# Fitting an antibody to a helical face of a Microbacterium protein

A helical surface that mixes charged, hydrophobic and very small residues poses an awkward chemical problem. A binder has to cover the nonpolar atoms and follow an uneven contour, while giving the charged groups either a partner or access to water. The target here, a resolvase/invertase-type recombinase catalytic domain-containing protein from Microbacterium, presented such a surface.

Target sequence: MYSFALDQYGGSAQAWGRALAHREVADAIATLEQAGATLVSLVDATDWRSEGFRALHEMLARVRDDTGAQVGSLRIRQWELEGSE

The binder was an antibody Fv, made of the variable domains of a heavy chain (HC) and a light chain (LC).

Starting design: VH: QVQLVESGGGVVRPGRSLRLSCAASGFTVGIYPMNWVRQAPGKGLEWVAYILGDGGKKYYRDSVKGRFTISRDDSKNTLYLQMNSLRTEDTAVYYCARLNYQLVSPSIPAITIDVWGLGTTVTVSS VL: DIVMTQSPLSLSVTPGEPASISCRSSQSLLNSDGKTYFDWYLQKPGHSPQLLIYLVSNRASGVPDRFSGSGSGTEYTLKISRVEAEDVGVYYCMQIWRGIITFGQGTKLEIK

Computed backbone of the complex, before any changes:
């Protein structure tokens, strides 16, 4: 595997591969956290007790929670990349 | 409604095996980091293992490595703990628990255990 | 290996009086993202644990404002300004540092 071969070599090639992976994970986290901030606001805005807002509120809360789960997994992977440096 | 229900606990002799199950409802188990946490009688909480949602990478406390295997079946929305070579010190209530990166405020993301099961009891005795 | 040490292990409090529980970690819990993933959980008798405080000082939804958390580095404190009968149970600190999850040994709170 092309990326596997890069992982086996020390020196600047492996350092470049780790730096790129770290940046990609950090960029994904930042993007998802930004989307999460919007979702938190929308969940709060739909917390009014109407029939239409209730269905939307529940759907937005599920998407917020699923987005958080994705960030959590990426954060743990980011910590693993830091540990291998 | 989000719910976790454990099963598969029982009484066994040392050296034997048990498989715990945790059925999830109200969310997709494969998306979230999922945990097993145990509590020996009269003792505190002890983290045992978790499995990541994406990619399924698995983590274990040192005392169970090589003996316990965490896994999930996404088609059944179920988390498992295969416990081999059981010891008396493995006696505990085993909780299934969901880890969530909680977005409770735009500026304060958190990592918490937000859903716990009721637990299933494992007793290892001769 | 990160060790979380709680003090006291048992606490008996007159209703309406304050309570304070400390948790010491064997190392700093500050992660590379500048955050400290440190929580307090309460396990009421006969129940599963429930989240009280996250990120050191933030109350979870539905948690009364008589609960407060503080700390940094290796020292953390949970305070209850006025203990009520419903606060009985075992309080656990928990940390996540580089994907490692550790609980304190618990502090049992009882009413005098």
């Amino acid at each position: 595997m092309y990326s596997f071969a890069l992982d086996q070599y020390g020196g600047s090639a492996q350092a470049w591969g780790r730096a790129l992976a770290h940046r990609e994970v950090a960029d994904a986290i930042a993007t998802l956290e930004q989307a999460g901030a919007t979702l938190v606001s929308l969940v709060d805005a739909t917390d009014w007790r109407s029939e239409g807002f209730r269905a939307l509120h529940e759907m937005l809360a599920r998407v917020r929670d699923d987005t958080g789960a994705q960030v959590g997994s990426l954060r743990i992977r980011q910590w693993e990349l830091e540990g291998s440096e | 409604q989000v719910q976790l229900v454990e099963s598969g606990g029982g009484v066994v002799r040392p050296g034997r095996s048990l498989r715990l199950s945790c059925a999830a409802s109200g969310f997709t188990v494969g998306i979230y980091p999922m945990n097993w946490v145990r509590q020996a009688p009269g003792k505190g909480l002890e983290w045992v293992a978790y499995i990541l949602g994406d990619g399924g990478k698995k983590y274990y406390r040192d005392s169970v490595k090589g003996r316990f295997t965490i896994s999930r079946d996404d088609s059944k929305n179920t988390l498992y703990l295969q416990m081999n070579s059981l010891r008396t010190e493995d006696t505990a209530v085993y909780y299934c628990a969901r880890l969530n990166y909680q977005l409770v405020s735009p500026s304060i993301p958190a990592i918490t255990i937000d859903v716990w099961g009721l637990g299933t009891t494992v007793t290892v005795s001769s | 290996d990160i060790v979380m040490t709680q003090s006291p292990l048992s606490l008996s409090v007159t209703p309406g009086e304050p309570a304070s529980i400390s948790c010491r970690s064997s190392q700093s819990l500050l992660n590379s993202d500048g955050k400290t993933y440190f929580d307090w959980y309460l396990q009421k008798p006969g129940h599963s644990p429930q989240l009280l405080i996250y990120l050191v000082s933030n109350r979870a939804s539905g948690v009364p404002d008589r609960f407060s958390g503080s700390g940094s580095g290796t020292e953390y404190t949970l305070k209850i300004s006025r203990v009520e009968a419903e606060d009985v149970g075992v309080y656990y600190c928990m940390q996540i540092w580089r994907g490692i999850i550790t609980f304190g040994q618990g502090t049992k709170l009882e009413i005098k």

Residues are numbered sequentially along each chain, without an antibody numbering scheme. Every structure and outcome below was computed, and none was confirmed by experiment. Each trial made one replacement in the parent, meaning the best design up to that point.

## CDR-H3 and the surface around target Gly36 and Gly68

Trial 1 changed HC leucine 103 to phenylalanine, and predicted binding improved over the parent. Leucine had rested against target Gly36, Thr67 and Gly68. Phenylalanine kept these contacts and also reached target Glu33 and Arg64. Glycines leave the backbone of a helix exposed, and a broad, flat ring probably covered this surface better than leucine could. HC Phe103 was carried forward.

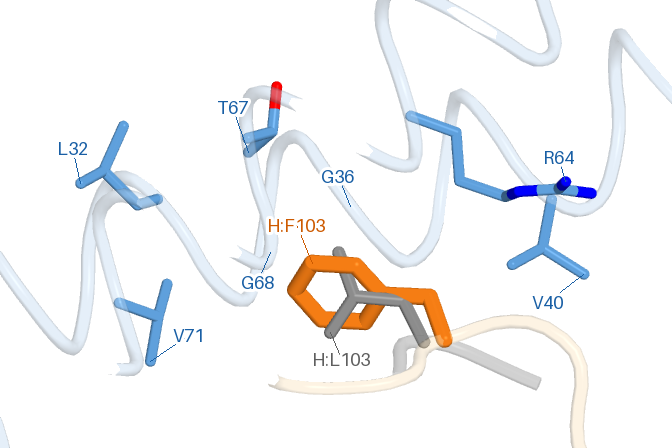
HC leucine 103 (gray) to phenylalanine (orange), with target residues in blue, including Gly36, Arg64, Thr67 and Gly68. Throughout, dashed lines are the polar contacts of just the one model drawn; the description keeps to bonds found in a majority of the models.

With HC phenylalanine 103 changed to asparagine in trial 2, the binder was predicted to hold the target less firmly. The ring's contacts gave way to a glancing touch on target Arg64. A short amide is costly to take out of water, and this one apparently found no hydrogen bond to compensate.

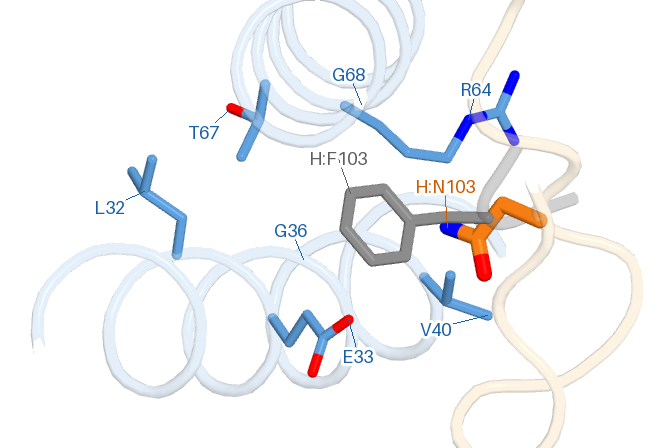
HC phenylalanine 103 to asparagine, beside target Glu33, Gly36, Arg64 and Gly68.

Trial 3, HC phenylalanine 103 to valine, left a weaker predicted binder. Valine could not be placed reliably in the modelled complex, so its contacts offered no explanation. Loss of the ring's broad coverage was a plausible cause, and phenylalanine stayed.

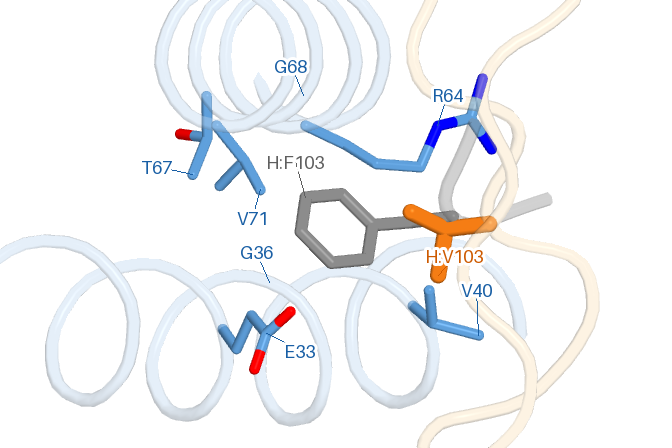
HC phenylalanine 103 to valine, with target Glu33, Gly36, Arg64 and Thr67.

## The HC loops along the target helix from Gly68 to Glu80

Against the parent, HC aspartate 54 to isoleucine in trial 4 left predicted binding about the same. The aspartate, in CDR-H2, had only grazed target Ser73 and Arg77, whereas isoleucine lay against target Gln70, Ser73 and Leu74. Elsewhere, HC Lys57 came near the like charge of target Arg77, while LC Lys35 moved clear of target Arg75. The added packing brought no evident net benefit, and the replacement was not kept.

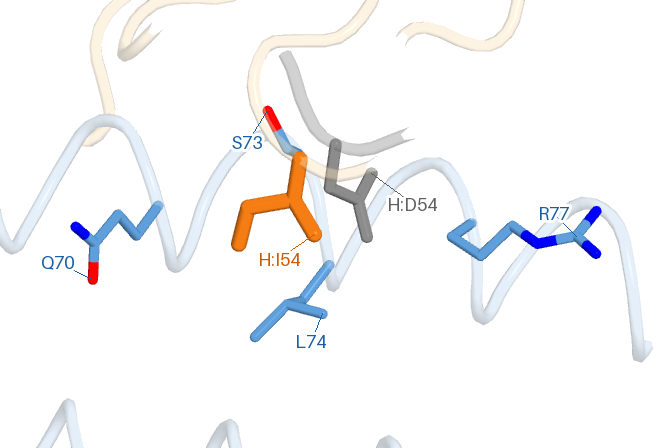
HC aspartate 54 to isoleucine, near target Gln70, Ser73, Leu74 and Arg77.

In trial 5, the modelled complex carrying HC tyrosine 59 to phenylalanine appeared about as stable as the parent. This CDR-H2 tyrosine had leaned on target Glu80, and phenylalanine touched both Glu80 and Ile76. The ring seemed sufficient without its hydroxyl, but with no advantage in the change, tyrosine remained.

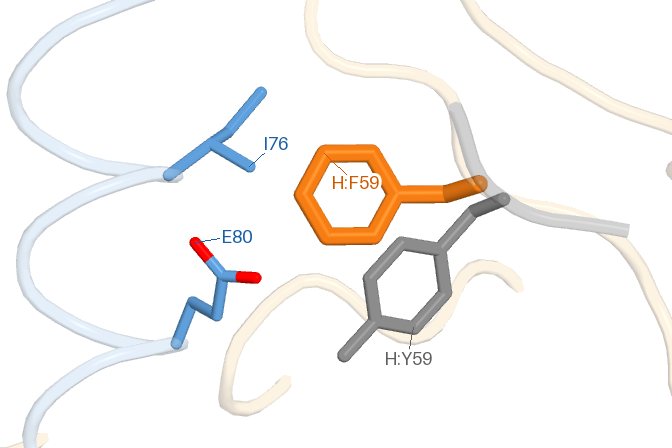
HC tyrosine 59 to phenylalanine, beside target Ile76 and Glu80.

Trial 6 changed HC tyrosine 101 to leucine in CDR-H3, and predicted binding held steady. Tyrosine had formed a hydrogen bond to target Glu33 and packed against Glu33, Gly68, Val71 and Gly72. Leucine retained only the Gly68 and Val71 contacts, which may have been the useful part, since a surface hydrogen bond often does little more than replace one to water. The parent was retained.

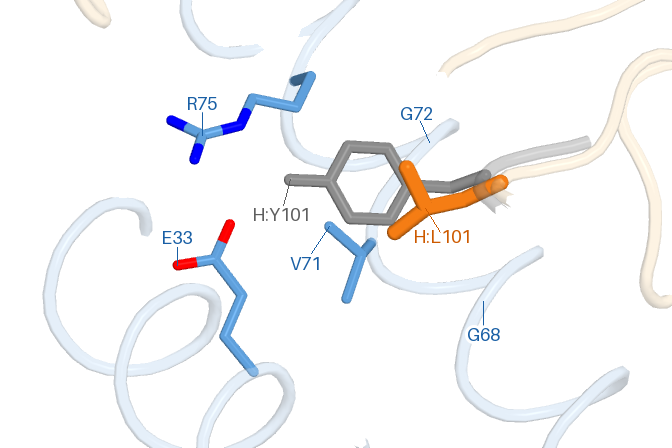
HC tyrosine 101 to leucine, with target Glu33, Gly68, Val71 and Gly72.

With HC leucine 52 changed to proline in trial 7, the binder was expected to hold the target about as firmly as before. Leucine had reached from CDR-H2 to target Ile76 and Arg77. Proline made no lasting contact, and the salt bridge from HC Lys57 to target Glu80 also disappeared. The contacts did not explain why these losses were tolerated. Leucine stayed.

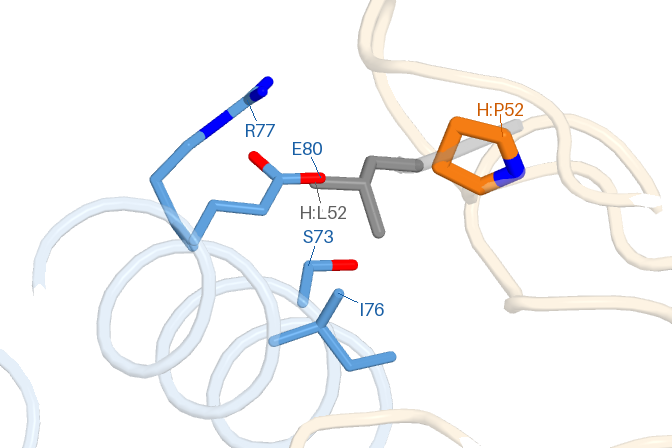
HC leucine 52 to proline, near target Ser73, Ile76, Arg77 and Glu80.

Trial 8, HC proline 33 to isoleucine in CDR-H1, produced a far stronger predicted binder. Proline had touched target Ile76, whereas isoleucine settled against target Gly72 and Ser73, about one helical turn earlier. These small residues leave a low patch on the helix, which a branched hydrocarbon side chain probably filled well. Beyond that patch, HC Lys57 packed against target Arg77 despite their like charges, and LC Lys35 was no longer close to target Arg75. HC Ile33 joined Phe103 in the parent.

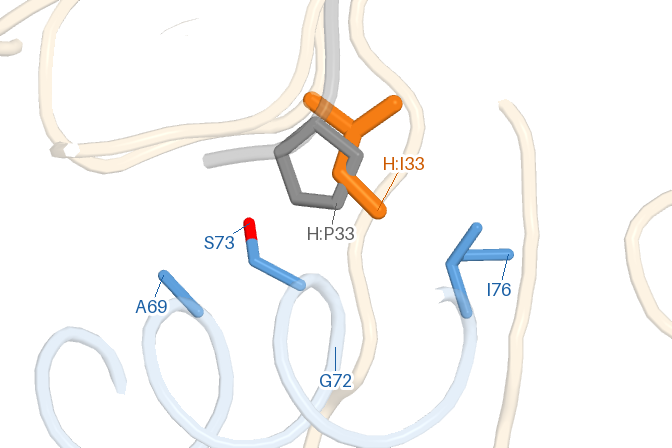
HC proline 33 to isoleucine, with target Ala69, Gly72, Ser73 and Ile76.

## CDR-L1 at target Trp79

Compared with the new parent, LC tyrosine 37 to aspartate in trial 9 left predicted binding essentially unchanged. Tyrosine had packed against target Trp79, which aspartate scarcely reached. Across the interface, HC Tyr101 traded packing on target Gly72 for Glu33, and HC Phe103 gained a backbone hydrogen bond with target Arg64 and contact with Val71. Those shifts may have offset the loss, or the tyrosine may have contributed little. The replacement was set aside.

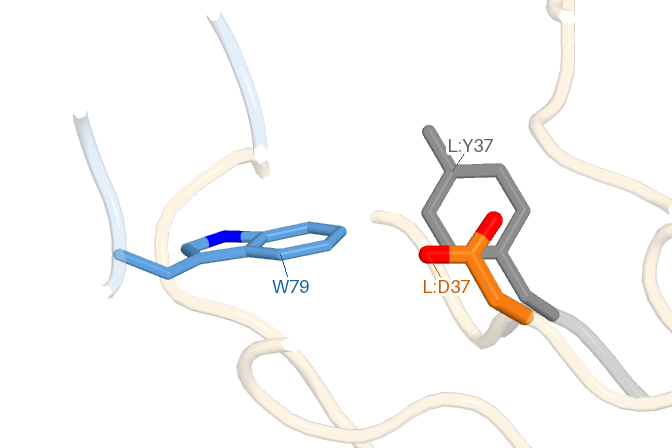
LC tyrosine 37 to aspartate, beside target Trp79.

## CDR-H3 near target Asp65 and Ala37

In trial 10, the modelled complex carrying HC asparagine 100 to histidine appeared more stable than the parent. Asparagine had no persistent target contact in that parent. Histidine formed a hydrogen bond to the backbone of target Asp65 and packed against Asp65 and Ala69. Its ring probably helped by combining longer reach, a polar nitrogen and a flat packing surface. HC His100 was carried forward.

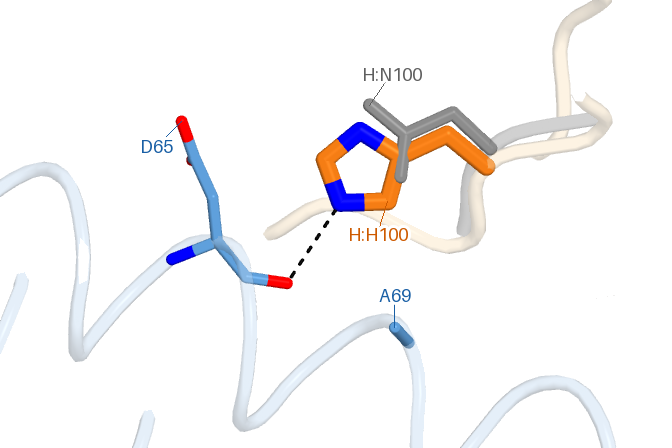
HC asparagine 100 to histidine, with target Asp65 and Ala69.

Trial 11 changed HC proline 106 to glutamate, and computed binding stayed level with the parent. Proline had covered target Ala37 and Val40. Glutamate kept the Ala37 contact, lost Val40 and formed a hydrogen bond to target Ser41. This looked like an even exchange of nonpolar contact for polar contact, and proline remained.

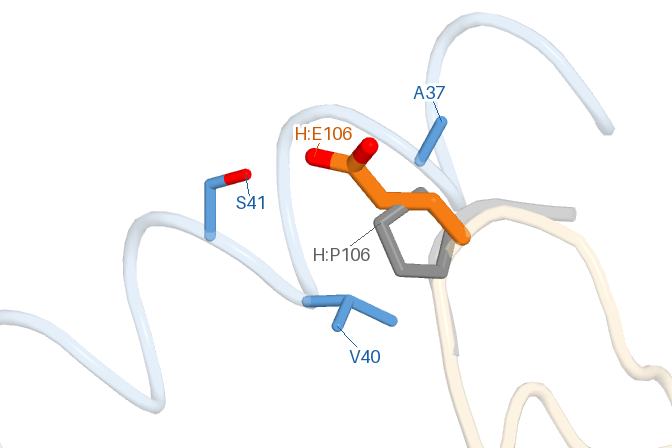
HC proline 106 to glutamate, near target Ala37, Val40 and Ser41.

## CDR-H1 and CDR-H2 around target Ser73

With HC isoleucine 33 changed to threonine in trial 12, the binder was predicted to grip the target less firmly. Packing against target Gly72 and Ser73 dwindled to faint contact with Ser73 and Ile76. Threonine branches at the same carbon as isoleucine but is shorter and more polar, which suggested that branching alone was not enough. Isoleucine stayed.

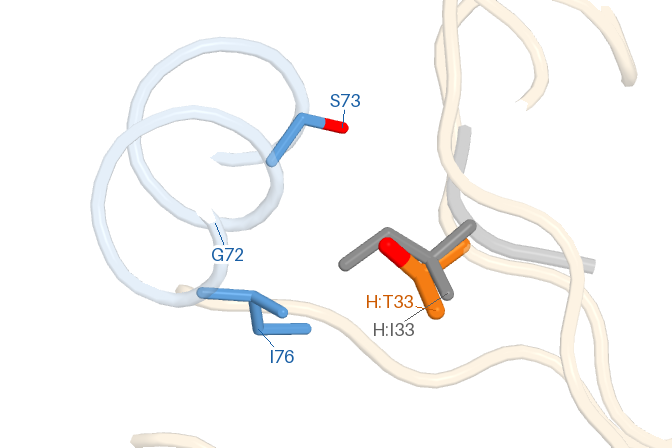
HC isoleucine 33 to threonine, beside target Gly72, Ser73 and Ile76.

Trial 13, HC isoleucine 33 to tyrosine, gave a far weaker predicted binder. Tyrosine touched target Ile76 in place of Gly72 and Ser73. Its neighbours suffered too: HC Tyr50 lost target Ile76, and HC Leu52 lost target Ser73 and Arg77. The ring was probably too bulky for the space and disturbed the packing of CDR-H2. Together with proline and threonine, it pointed to a narrow preference in size and shape, and the parent was retained.

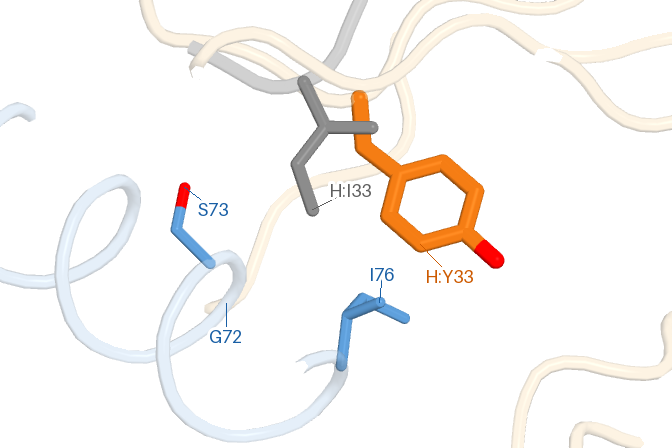
HC isoleucine 33 to tyrosine, beside target Gly72, Ser73 and Ile76.

Against the parent, HC glycine 53 to proline in trial 14 was predicted to make a poorer binder. Glycine had used its backbone to form a hydrogen bond with target Ser73. Proline touched that serine, but the bond vanished, as did the packing of HC Ile33 and Leu52 against it. Proline lacks a backbone NH and restricts the shape of a loop, and either property could have spoiled the fit. Glycine stayed.

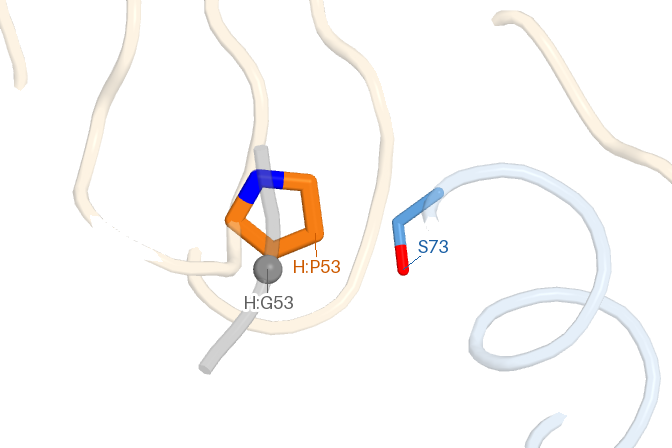
HC glycine 53 to proline, next to target Ser73.

## CDR-H3 facing target Glu33 and Val40

Trial 15 repeated HC phenylalanine 103 to valine, now alongside HC Ile33 and His100, and the modelled complex appeared less stable than the parent. The ring had spanned target Glu33, Gly36, Arg64, Thr67 and Gly68, whereas valine only brushed Glu33 and Val40. HC Pro106 also lost its contact with target Val40. Hydrophobicity without sufficient reach seemed inadequate here, and phenylalanine was kept.

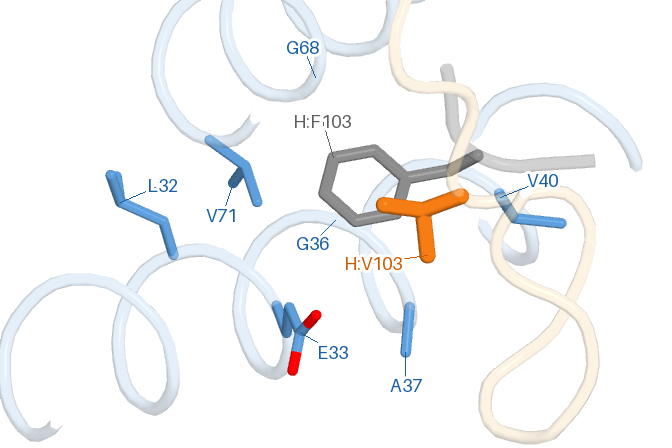
HC phenylalanine 103 to valine, with target Glu33, Gly36, Val40 and Gly68.

## CDR-L1 between target Arg75 and Glu82

With LC aspartate 33 changed to arginine in trial 16, the binder was predicted to hold the target about as firmly as the parent did. Aspartate had formed a salt bridge with target Arg75. Arginine sat near that like charge, but made its own salt bridge with target Glu82 and both packed against and hydrogen-bonded to target Gln78. Meanwhile, LC Ile96 gained contact with target Trp79 as LC Asn31 lost it. The charge reversal was probably tolerated because partners of both signs lay within reach. It was not carried forward.

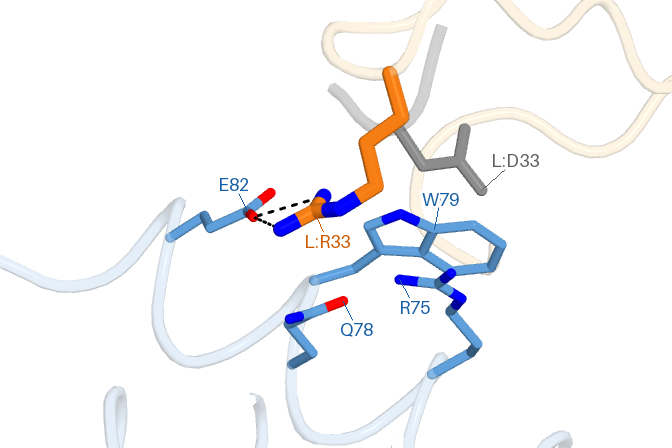
LC aspartate 33 to arginine, among target Arg75, Gln78, Trp79 and Glu82.

## The interface as a whole

The best design combined HC leucine 103 to phenylalanine, HC proline 33 to isoleucine and HC asparagine 100 to histidine. Its predicted binding was far better than that of the starting design, although confidence in the modelled interface was only moderate.

Final design: VH: QVQLVESGGGVVRPGRSLRLSCAASGFTVGIYIMNWVRQAPGKGLEWVAYILGDGGKKYYRDSVKGRFTISRDDSKNTLYLQMNSLRTEDTAVYYCARLHYQFVSPSIPAITIDVWGLGTTVTVSS VL: DIVMTQSPLSLSVTPGEPASISCRSSQSLLNSDGKTYFDWYLQKPGHSPQLLIYLVSNRASGVPDRFSGSGSGTEYTLKISRVEAEDVGVYYCMQIWRGIITFGQGTKLEIK

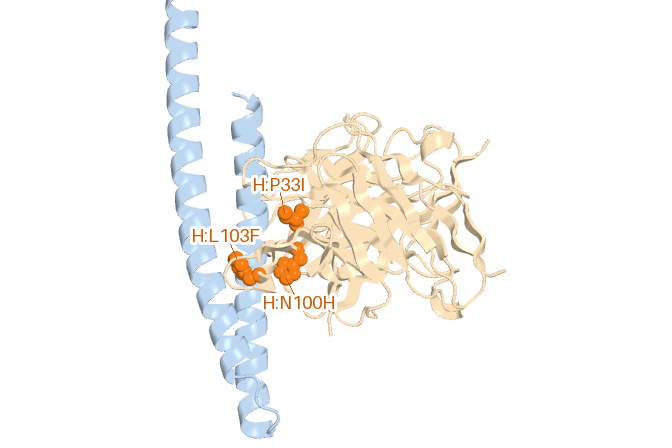
The whole final complex, with the target in pale blue, the binder in pale orange and the side chains that differ from the start as orange spheres.

The predictions favored close fit over the target's small helical residues. At HC 33, that meant a medium-sized hydrophobic side chain, isoleucine, against target Gly72 and Ser73. At HC 103, it meant an aromatic ring broad enough to span target Gly36 and Gly68. Histidine at HC 100 paired packing with a hydrogen bond to the backbone of target Asp65, and glycine at HC 53 preserved a backbone hydrogen bond with target Ser73.

HC 52, 54, 59, 101 and 106 and LC 33 and 37 each tolerated the one replacement tried, so a contact gained or lost there was a poor guide to predicted binding. The choices to avoid, as far as the predictions went, were short side chains at HC 103, proline at HC 33 or 53, and either a small polar residue or a bulky aromatic one at HC 33.